# A nanobody against a winged helix-turn-helix protein

A glutamate, set beside a proline in a short loop, marked the binding site on a winged helix-turn-helix domain-containing protein from the TACK group of archaea. The binder was a nanobody of 122 residues. All structures and binding effects described here were predicted by computation, and none was measured in a laboratory.

Target sequence: MNLDEYSKEQLWKMLVDAVHGSFMYASHKAYVRDSILPSQPEVSALELAERLSIPIAEGIVILEELAEAKKAQAAQPK

Starting nanobody: QVQLQESGGGLVQAGGSLRLSCAASGTDFILKAMGWYRQAPGKEREFVATITLLGTTDYADSVKGRFTISRDNAKNTVYLQMNSLKPEDTAVYYCAVGNNSNAIERGKNVYWGQGTQVTVSS

Structure prediction before any mutation:
Amino acid sequence: MNLDEYSKEQLWKMLVDAVHGSFMYASHKAYVRDSILPSQPEVSALELAERLSIPIAEGIVILEELAEAKKAQAAQPK
Amino acid sequence: QVQLQESGGGLVQAGGSLRLSCAASGTDFILKAMGWYRQAPGKEREFVATITLLGTTDYADSVKGRFTISRDNAKNTVYLQMNSLKPEDTAVYYCAVGNNSNAIERGKNVYWGQGTQVTVSS
Repeated sequence: MNLDEYSKEQLWKMLVDAVHGSFMYASHKAYVRDSILPSQPEVSALELAERLSIPIAEGIVILEELAEAKKAQAAQPK
Repeated sequence: QVQLQESGGGLVQAGGSLRLSCAASGTDFILKAMGWYRQAPGKEREFVATITLLGTTDYADSVKGRFTISRDNAKNTVYLQMNSLKPEDTAVYYCAVGNNSNAIERGKNVYWGQGTQVTVSS
């Protein structure tokens, strides 16, 4: 495999697809959103990986998707 | 050990542009969110912009459409392109690094740079 043949966007999508394939992804993401972020909004992906016994890539994807969701909600009119 | 070095500040006329840079030391910064704050004389330090490792950006309402944050992970450097500058943008601009964009937006558990002065004359 020659990774130089892929764009950063393509590699990111492949990583996200692999993370979403995890059986527990939805449960881990919900736990971070509902149980960790309210008391530790500055938590790192490394700390998530250690606490949840997940790959650091899953911690990164969780934090990124929750940041995007927060941004989308803040943009909605009331 | 975290060290942040800002550059690119200066004096510019209203309507002009500046590009700020902040170089961060340490490989751990490739997993960090980065951002910019500013502090005008007599005011509290205020959030300007943040960018995650993967490029998700957020901006203070007062700068949306005029300022663009970007990062170069190979150089551990975050940039702030400031266009259509106004006298109200006059401030010391601070680089910020934190675990995620929440840390940057809250100004909590954040490493700060020394600041670079931006002065916009009318």

Residues were numbered sequentially along each chain, without an antibody numbering scheme. The nanobody's third binding loop, CDR3, met the target loop around Pro41 and Glu42 and reached Lys70 on a target helix. CDR1 and CDR2 lay against the target's helical surface. Each mutant was built from and compared with the reference, meaning the best design up to that point.

## CDR3 around the target loop

After S101M+A103K, the binder was predicted to bind far more loosely. Binder Ser101 had only grazed target Ala67, while Ala103 had rested against target Glu42. The mutant had no reliable binding pose, so its new contacts were unknown. A long lysine may have been hard to fit in place of alanine.

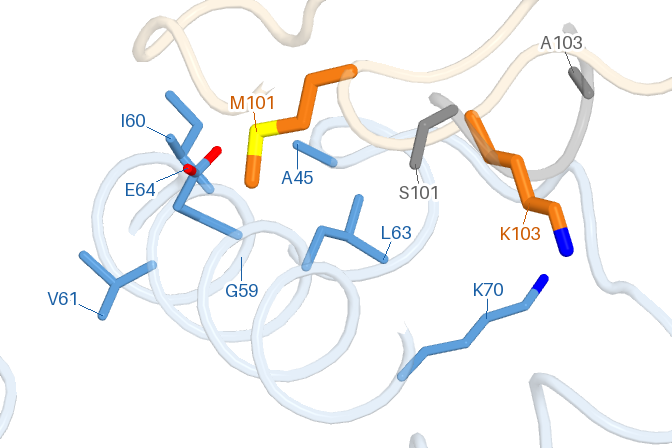
S101M+A103K overlaid on the reference pose near target Leu63, Glu64 and Lys70, with old side chains gray, new ones orange and target residues blue. Throughout, dashed lines are the polar contacts of just the one model drawn; the text follows the consensus of the predictions, so the two can differ.

Put simply, T57A+A103L made the modelled binder stick far less tightly. Binder Thr57 had hydrogen-bonded to target Lys71 through its backbone, which alanine could in principle also do. Suspicion therefore fell on the bulkier Leu103 beside target Glu42, although no dependable pose emerged to confirm it.

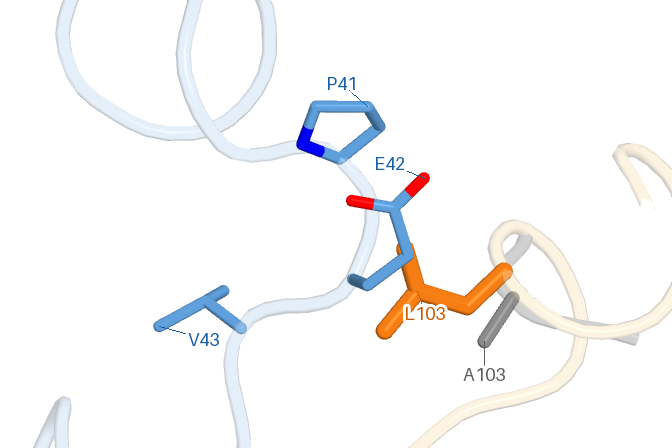
A103L overlaid on the reference pose beside target Pro41, Glu42 and Val43.

Set against the reference, the S101N+A103Q mutant was predicted to bind far more weakly. It could not be placed with confidence. Charged, hydrophobic and neutral polar replacements of binder Ala103 had now all accompanied large losses, suggesting limited room against target Glu42, though none was tested alone.

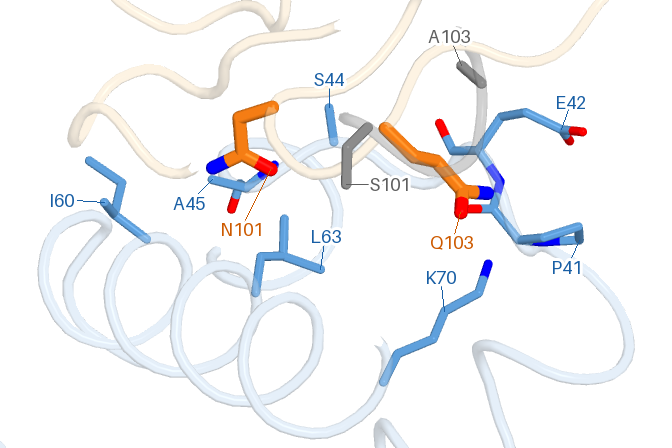
S101N+A103Q overlaid on the reference pose near target Pro41, Glu42 and Lys70.

Computed assessment of N99Q+N100T placed it below the reference. Binder Asn99 had hydrogen-bonded to the backbone of target Glu42, and Asn100 to the backbone of target Pro41 and Val43. The new contacts were uncertain. Such bonds depend on reach and angle, so remaining polar may not have been enough.

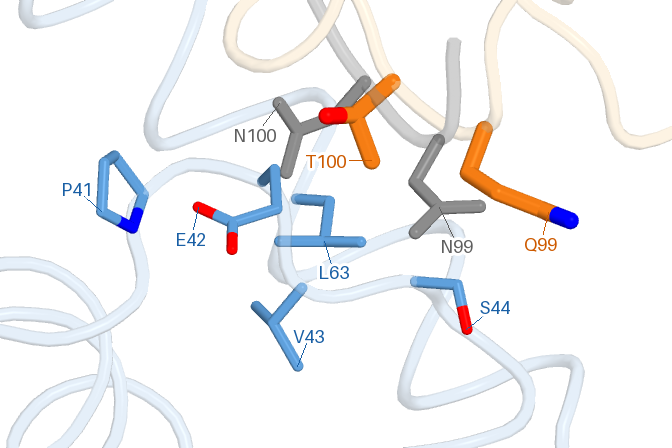
N99Q+N100T beside target Pro41, Glu42, Val43 and Ser44.

L54F+N102V amounted to a large downgrade in predicted binding. Binder Leu54 had packed against target Trp12 and Glu64, while Asn102 had linked the target's Pro41 backbone and Lys70 through hydrogen bonds. No trustworthy pose remained. Valine's side chain cannot make those bonds, and phenylalanine needs more room than leucine, so either could have been responsible.

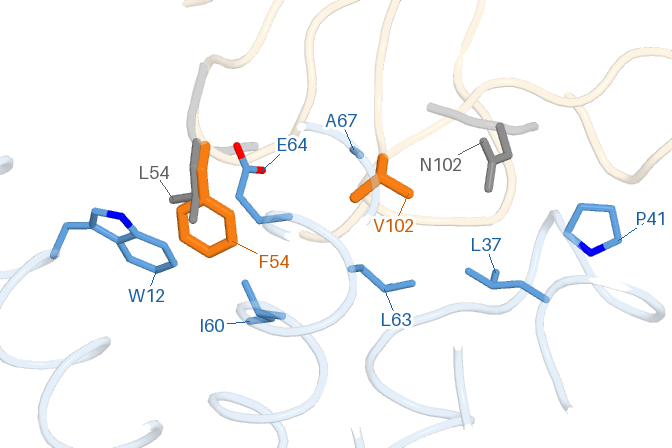
L54F+N102V overlaid on the reference pose near target Trp12, Pro41 and Glu64.

## Target Lys70 and the neighboring loop

With S101D+E105Q in place, the target was predicted to be engaged better than by the reference. Where serine had scarcely reached target Ala67, binder Asp101 packed against it and formed a salt bridge with target Lys70. Binder position 105 gave up its own salt bridge to that lysine but held it through a glutamine hydrogen bond. The negative charge had in effect moved, perhaps to a better position for meeting Lys70. Both replacements were carried forward.

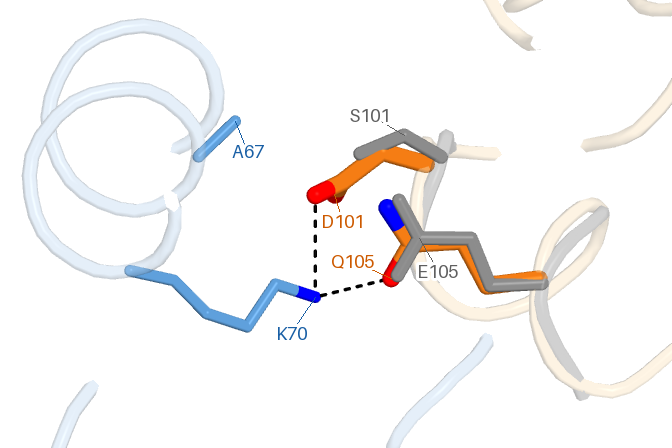
S101D+E105Q with target Ala67 and Lys70.

After L54I+N100I, the binder was expected to bind far more loosely than the new reference. Its pose was unresolved. An isoleucine side chain could not reproduce the bonds from binder Asn100 to the target backbone, and its earlier branching might also have altered the fit of position 54 against target Trp12.

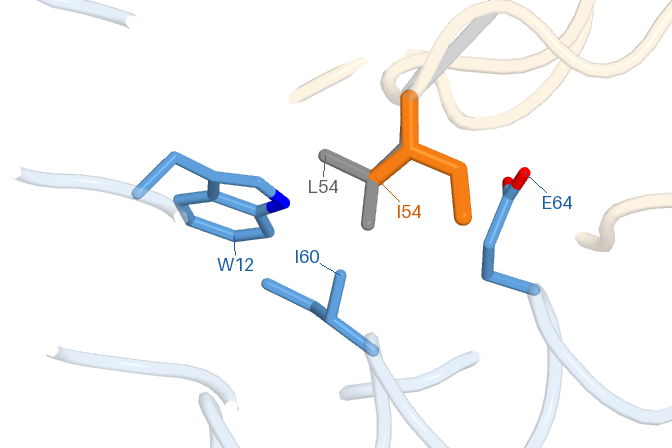
L54I overlaid on the reference pose with target Trp12, Ile60 and Glu64.

In short, N102R+A103G made the binder's predicted hold far weaker. No convincing complex was obtained. Arginine put a long, positive side chain where binder Asn102 had bonded to the positive target Lys70, and glycine removed the methyl group that had touched target Glu42. Both changes plausibly contributed.

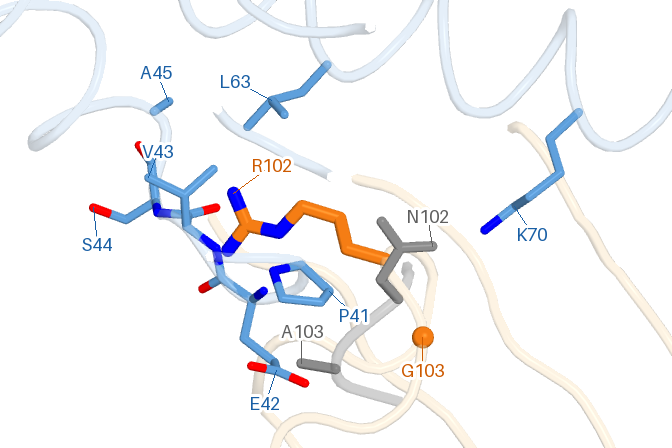
N102R+A103G overlaid on the reference pose near target Pro41, Glu42 and Lys70.

Compared with the reference, the N99L+N109R mutant was computed to bind far more weakly. Binder Asn99 had bonded to the target's Glu42 backbone and leaned on Ser44, whereas Asn109 had only brushed target Glu42. Leucine offered no side-chain hydrogen bond, but without a settled pose the two effects could not be separated.

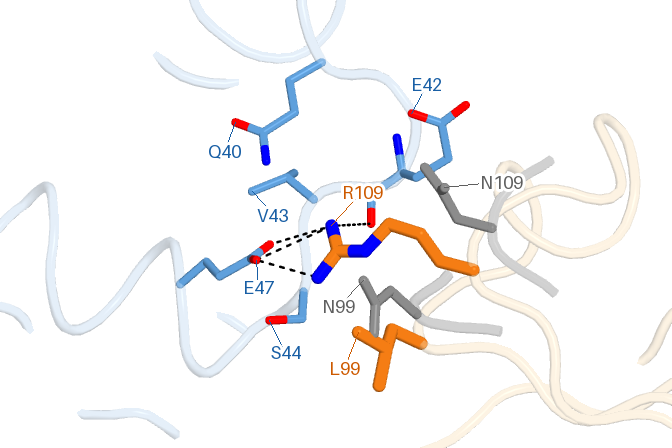
N99L+N109R with target Glu42, Ser44 and Glu47.

Modelling of N99L+R106S against the target placed it far below the reference. Binder Arg106 had lain against target Pro41, a contact serine was probably too short to keep. The pose was again uncertain, and the recurrence of N99L suggested that leucine suited this polar loop poorly.

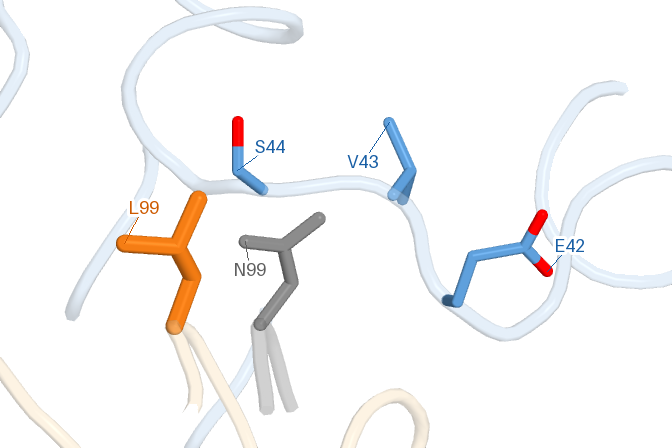
N99L beside target Glu42, Val43 and Ser44.

## The helical face and the flank of the loop

L31R+N100S represented a large downgrade in computed binding. In this reference, binder Leu31 had packed against target Ile60. Arginine would have brought charge to that hydrophobic surface, while serine may have been too short to replace binder Asn100 at the target backbone. The mutant gave no reliable pose in which to check either idea.

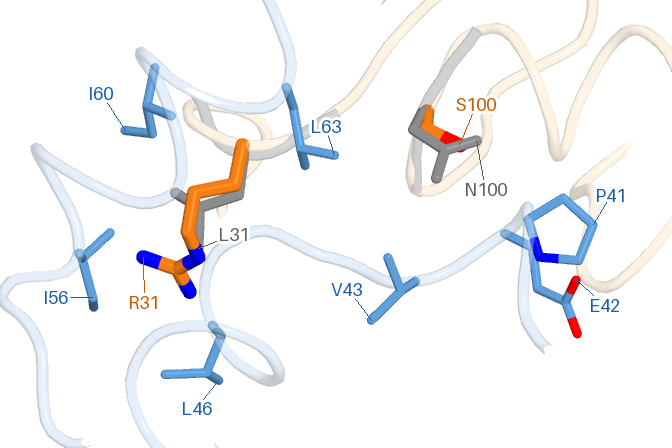
L31R+N100S with target Pro41, Val43, Ile56 and Ile60.

With L53I+K108M in place, the modelled binder engaged the target better than the reference did. Binder Lys108 had packed against target Glu42, and the uncharged, flexible methionine covered Pro41 as well. Neighboring binder Asn109 gained packing and a hydrogen bond with Glu42. Elsewhere contact thinned: binder Ile53 only skimmed target Ile60, where leucine had packed, Leu31 left Ile60, and Thr57 lost its bond to target Lys71. The gains at the loop presumably outweighed these losses, and both replacements were kept.

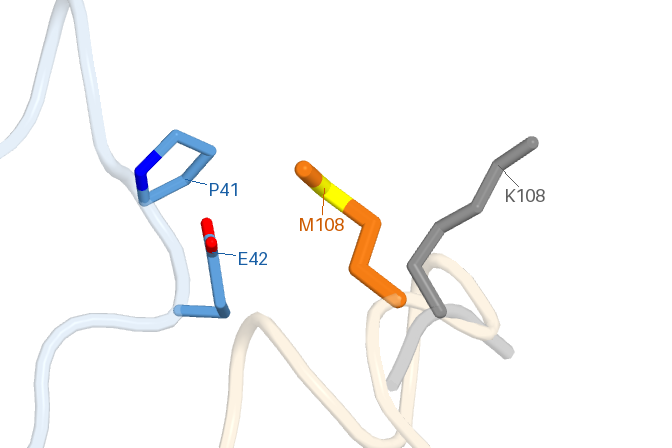
K108M against target Pro41 and Glu42.

After N99H+N109R, the binder was predicted to bind tighter. Binder His99 still rested on target Ser44 but lacked asparagine's bond to the Glu42 backbone. Binder Arg109 now bonded to that backbone, kept the packing on Glu42, and formed salt bridges with target Glu42 and Glu47. Its length and charge suited this acidic patch. Since N109R had also appeared in a much poorer mutant alongside N99L, its value apparently depended on residue 99 or on the intervening replacements. This mutant became the reference.

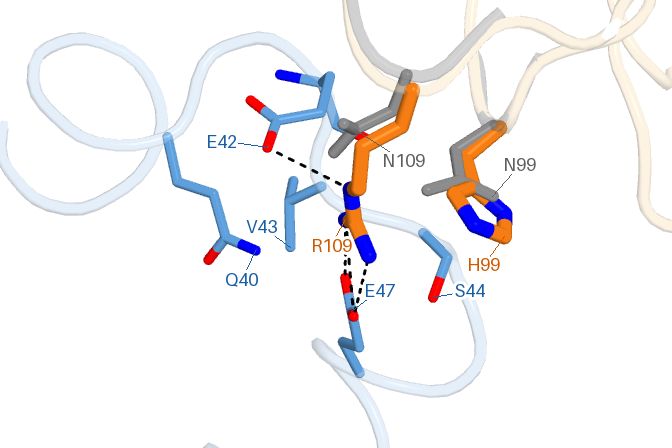
N99H+N109R with target Glu42, Ser44 and Glu47.

Put simply, T57D+R109M made the binder stick far less tightly in the prediction. Binder Thr57 had regained its backbone bond to target Lys71 in the reference, and aspartate kept it while adding a salt bridge. Met109, however, made no lasting contact with the target. The new charge pair evidently could not repay the loss of arginine's hold on target Glu42 and Glu47.

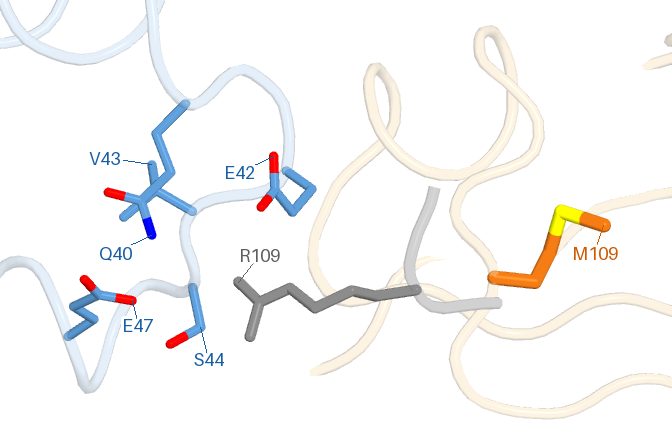
R109M near target Glu42, Ser44 and Glu47.

## The surroundings of target Pro41

Against the reference, the N102I+R106A mutant was predicted to bind far more weakly. Binder Ile102 packed against target Leu37 and Pro41 but lost asparagine's hydrogen bonds, and Ala106 no longer held Pro41. The bonds from binder Gln105 to target Lys70 and from Arg109 to the target's Glu42 backbone also disappeared. Hydrophobic contact seemed a poor substitute for this polar network.

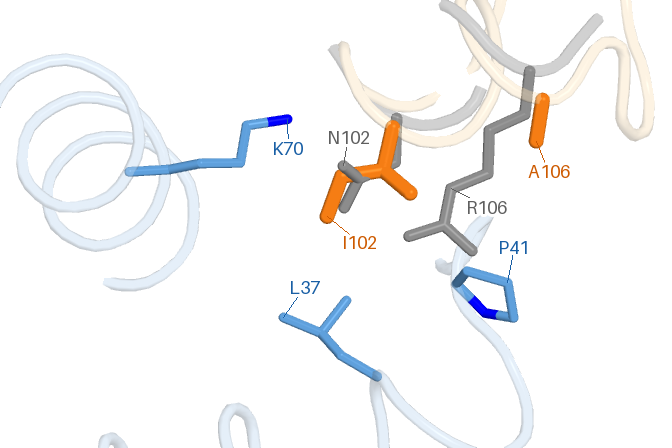
N102I+R106A with target Leu37, Pro41 and Lys70.

Computed assessment of L54A+N100F put it far below the reference. Binder Leu54 had fitted against target Trp12, Ile60 and Glu64, a surface alanine could hardly cover. Phenylalanine replaced the hydrogen-bonding amide of binder Asn100 with a bulky ring. Either change might have explained why no firm pose was found.

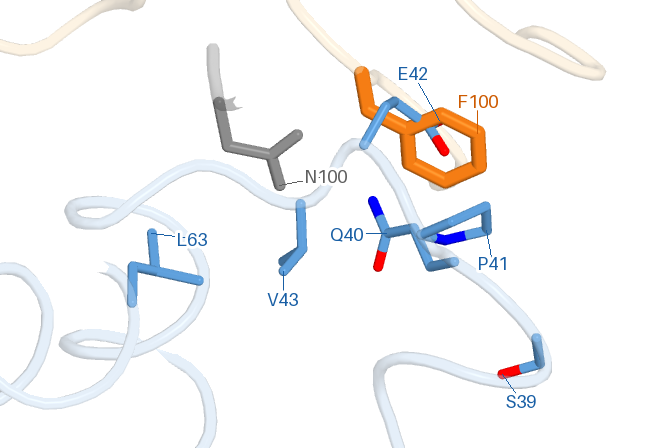
N100F overlaid on the reference pose beside target Pro41, Glu42 and Val43.

Q105D+M108L amounted to a large downgrade in expected binding. Binder Gln105 had hydrogen-bonded to target Lys70, and Met108 had lain across target Pro41 and Glu42. Aspartate's shorter reach or leucine's branching may have spoiled the fit, but the pose was unreliable and the contacts did not explain so large a loss.

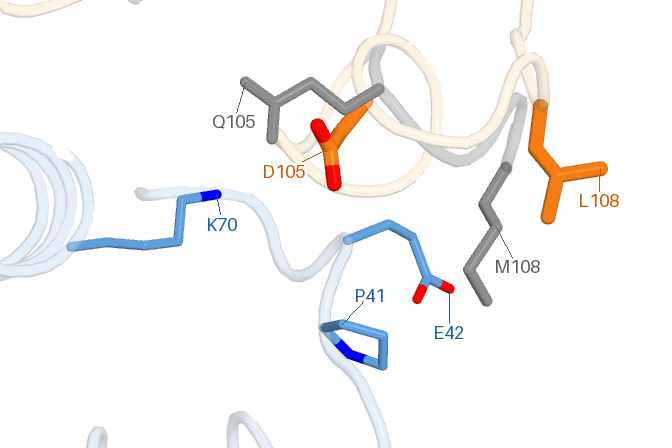
Q105D+M108L overlaid on the reference pose near target Pro41, Glu42 and Lys70.

## The whole interface

The best design carried L53I+N99H+S101D+E105Q+K108M+N109R. It was predicted to bind far better than the starting nanobody, with moderate confidence in the modelled interface.

Final sequence: QVQLQESGGGLVQAGGSLRLSCAASGTDFILKAMGWYRQAPGKEREFVATITILGTTDYADSVKGRFTISRDNAKNTVYLQMNSLKPEDTAVYYCAVGHNDNAIQRGMRVYWGQGTQVTVSS

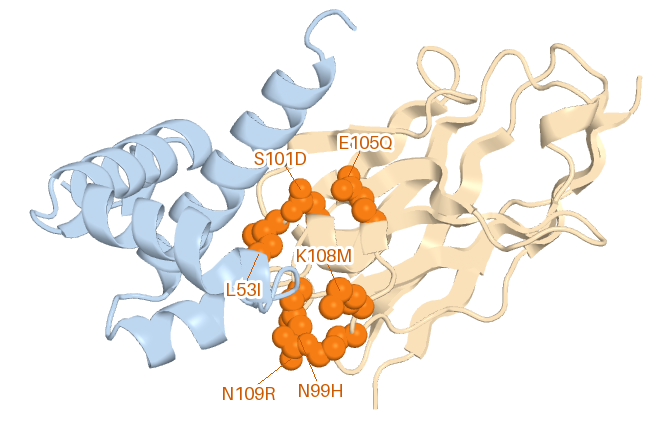
The final complex, with the target pale blue, the binder pale orange and side chains that differ from the start as orange spheres.

The predictions favored a binder that gripped the target's Pro41 to Ser44 loop through CDR3. Binder Asn100 and Asn102 supplied amides for the loop's backbone, Ala103 fitted compactly against it, and the long side chains of Arg106 and Met108 covered the proline. On either side, complementary chemistry was favored: binder Arg109, accompanied by His99, for target Glu42 and Glu47, and binder Asp101 with neutral Gln105 for target Lys70. On the helices, the best design retained hydrophobic Leu31 and Leu54 against target Ile56, Trp12 and Ile60, and CDR2 threonines bonded to target Glu64 and Lys71.

The predictions disfavored mutants that replaced binder Asn100, Asn102 or Leu54, changed the size of Ala103, put leucine at position 99, shortened Gln105 while branching Met108, or removed the charge of Arg109. Because replacements always came in pairs, these preferences for individual positions remained inferences.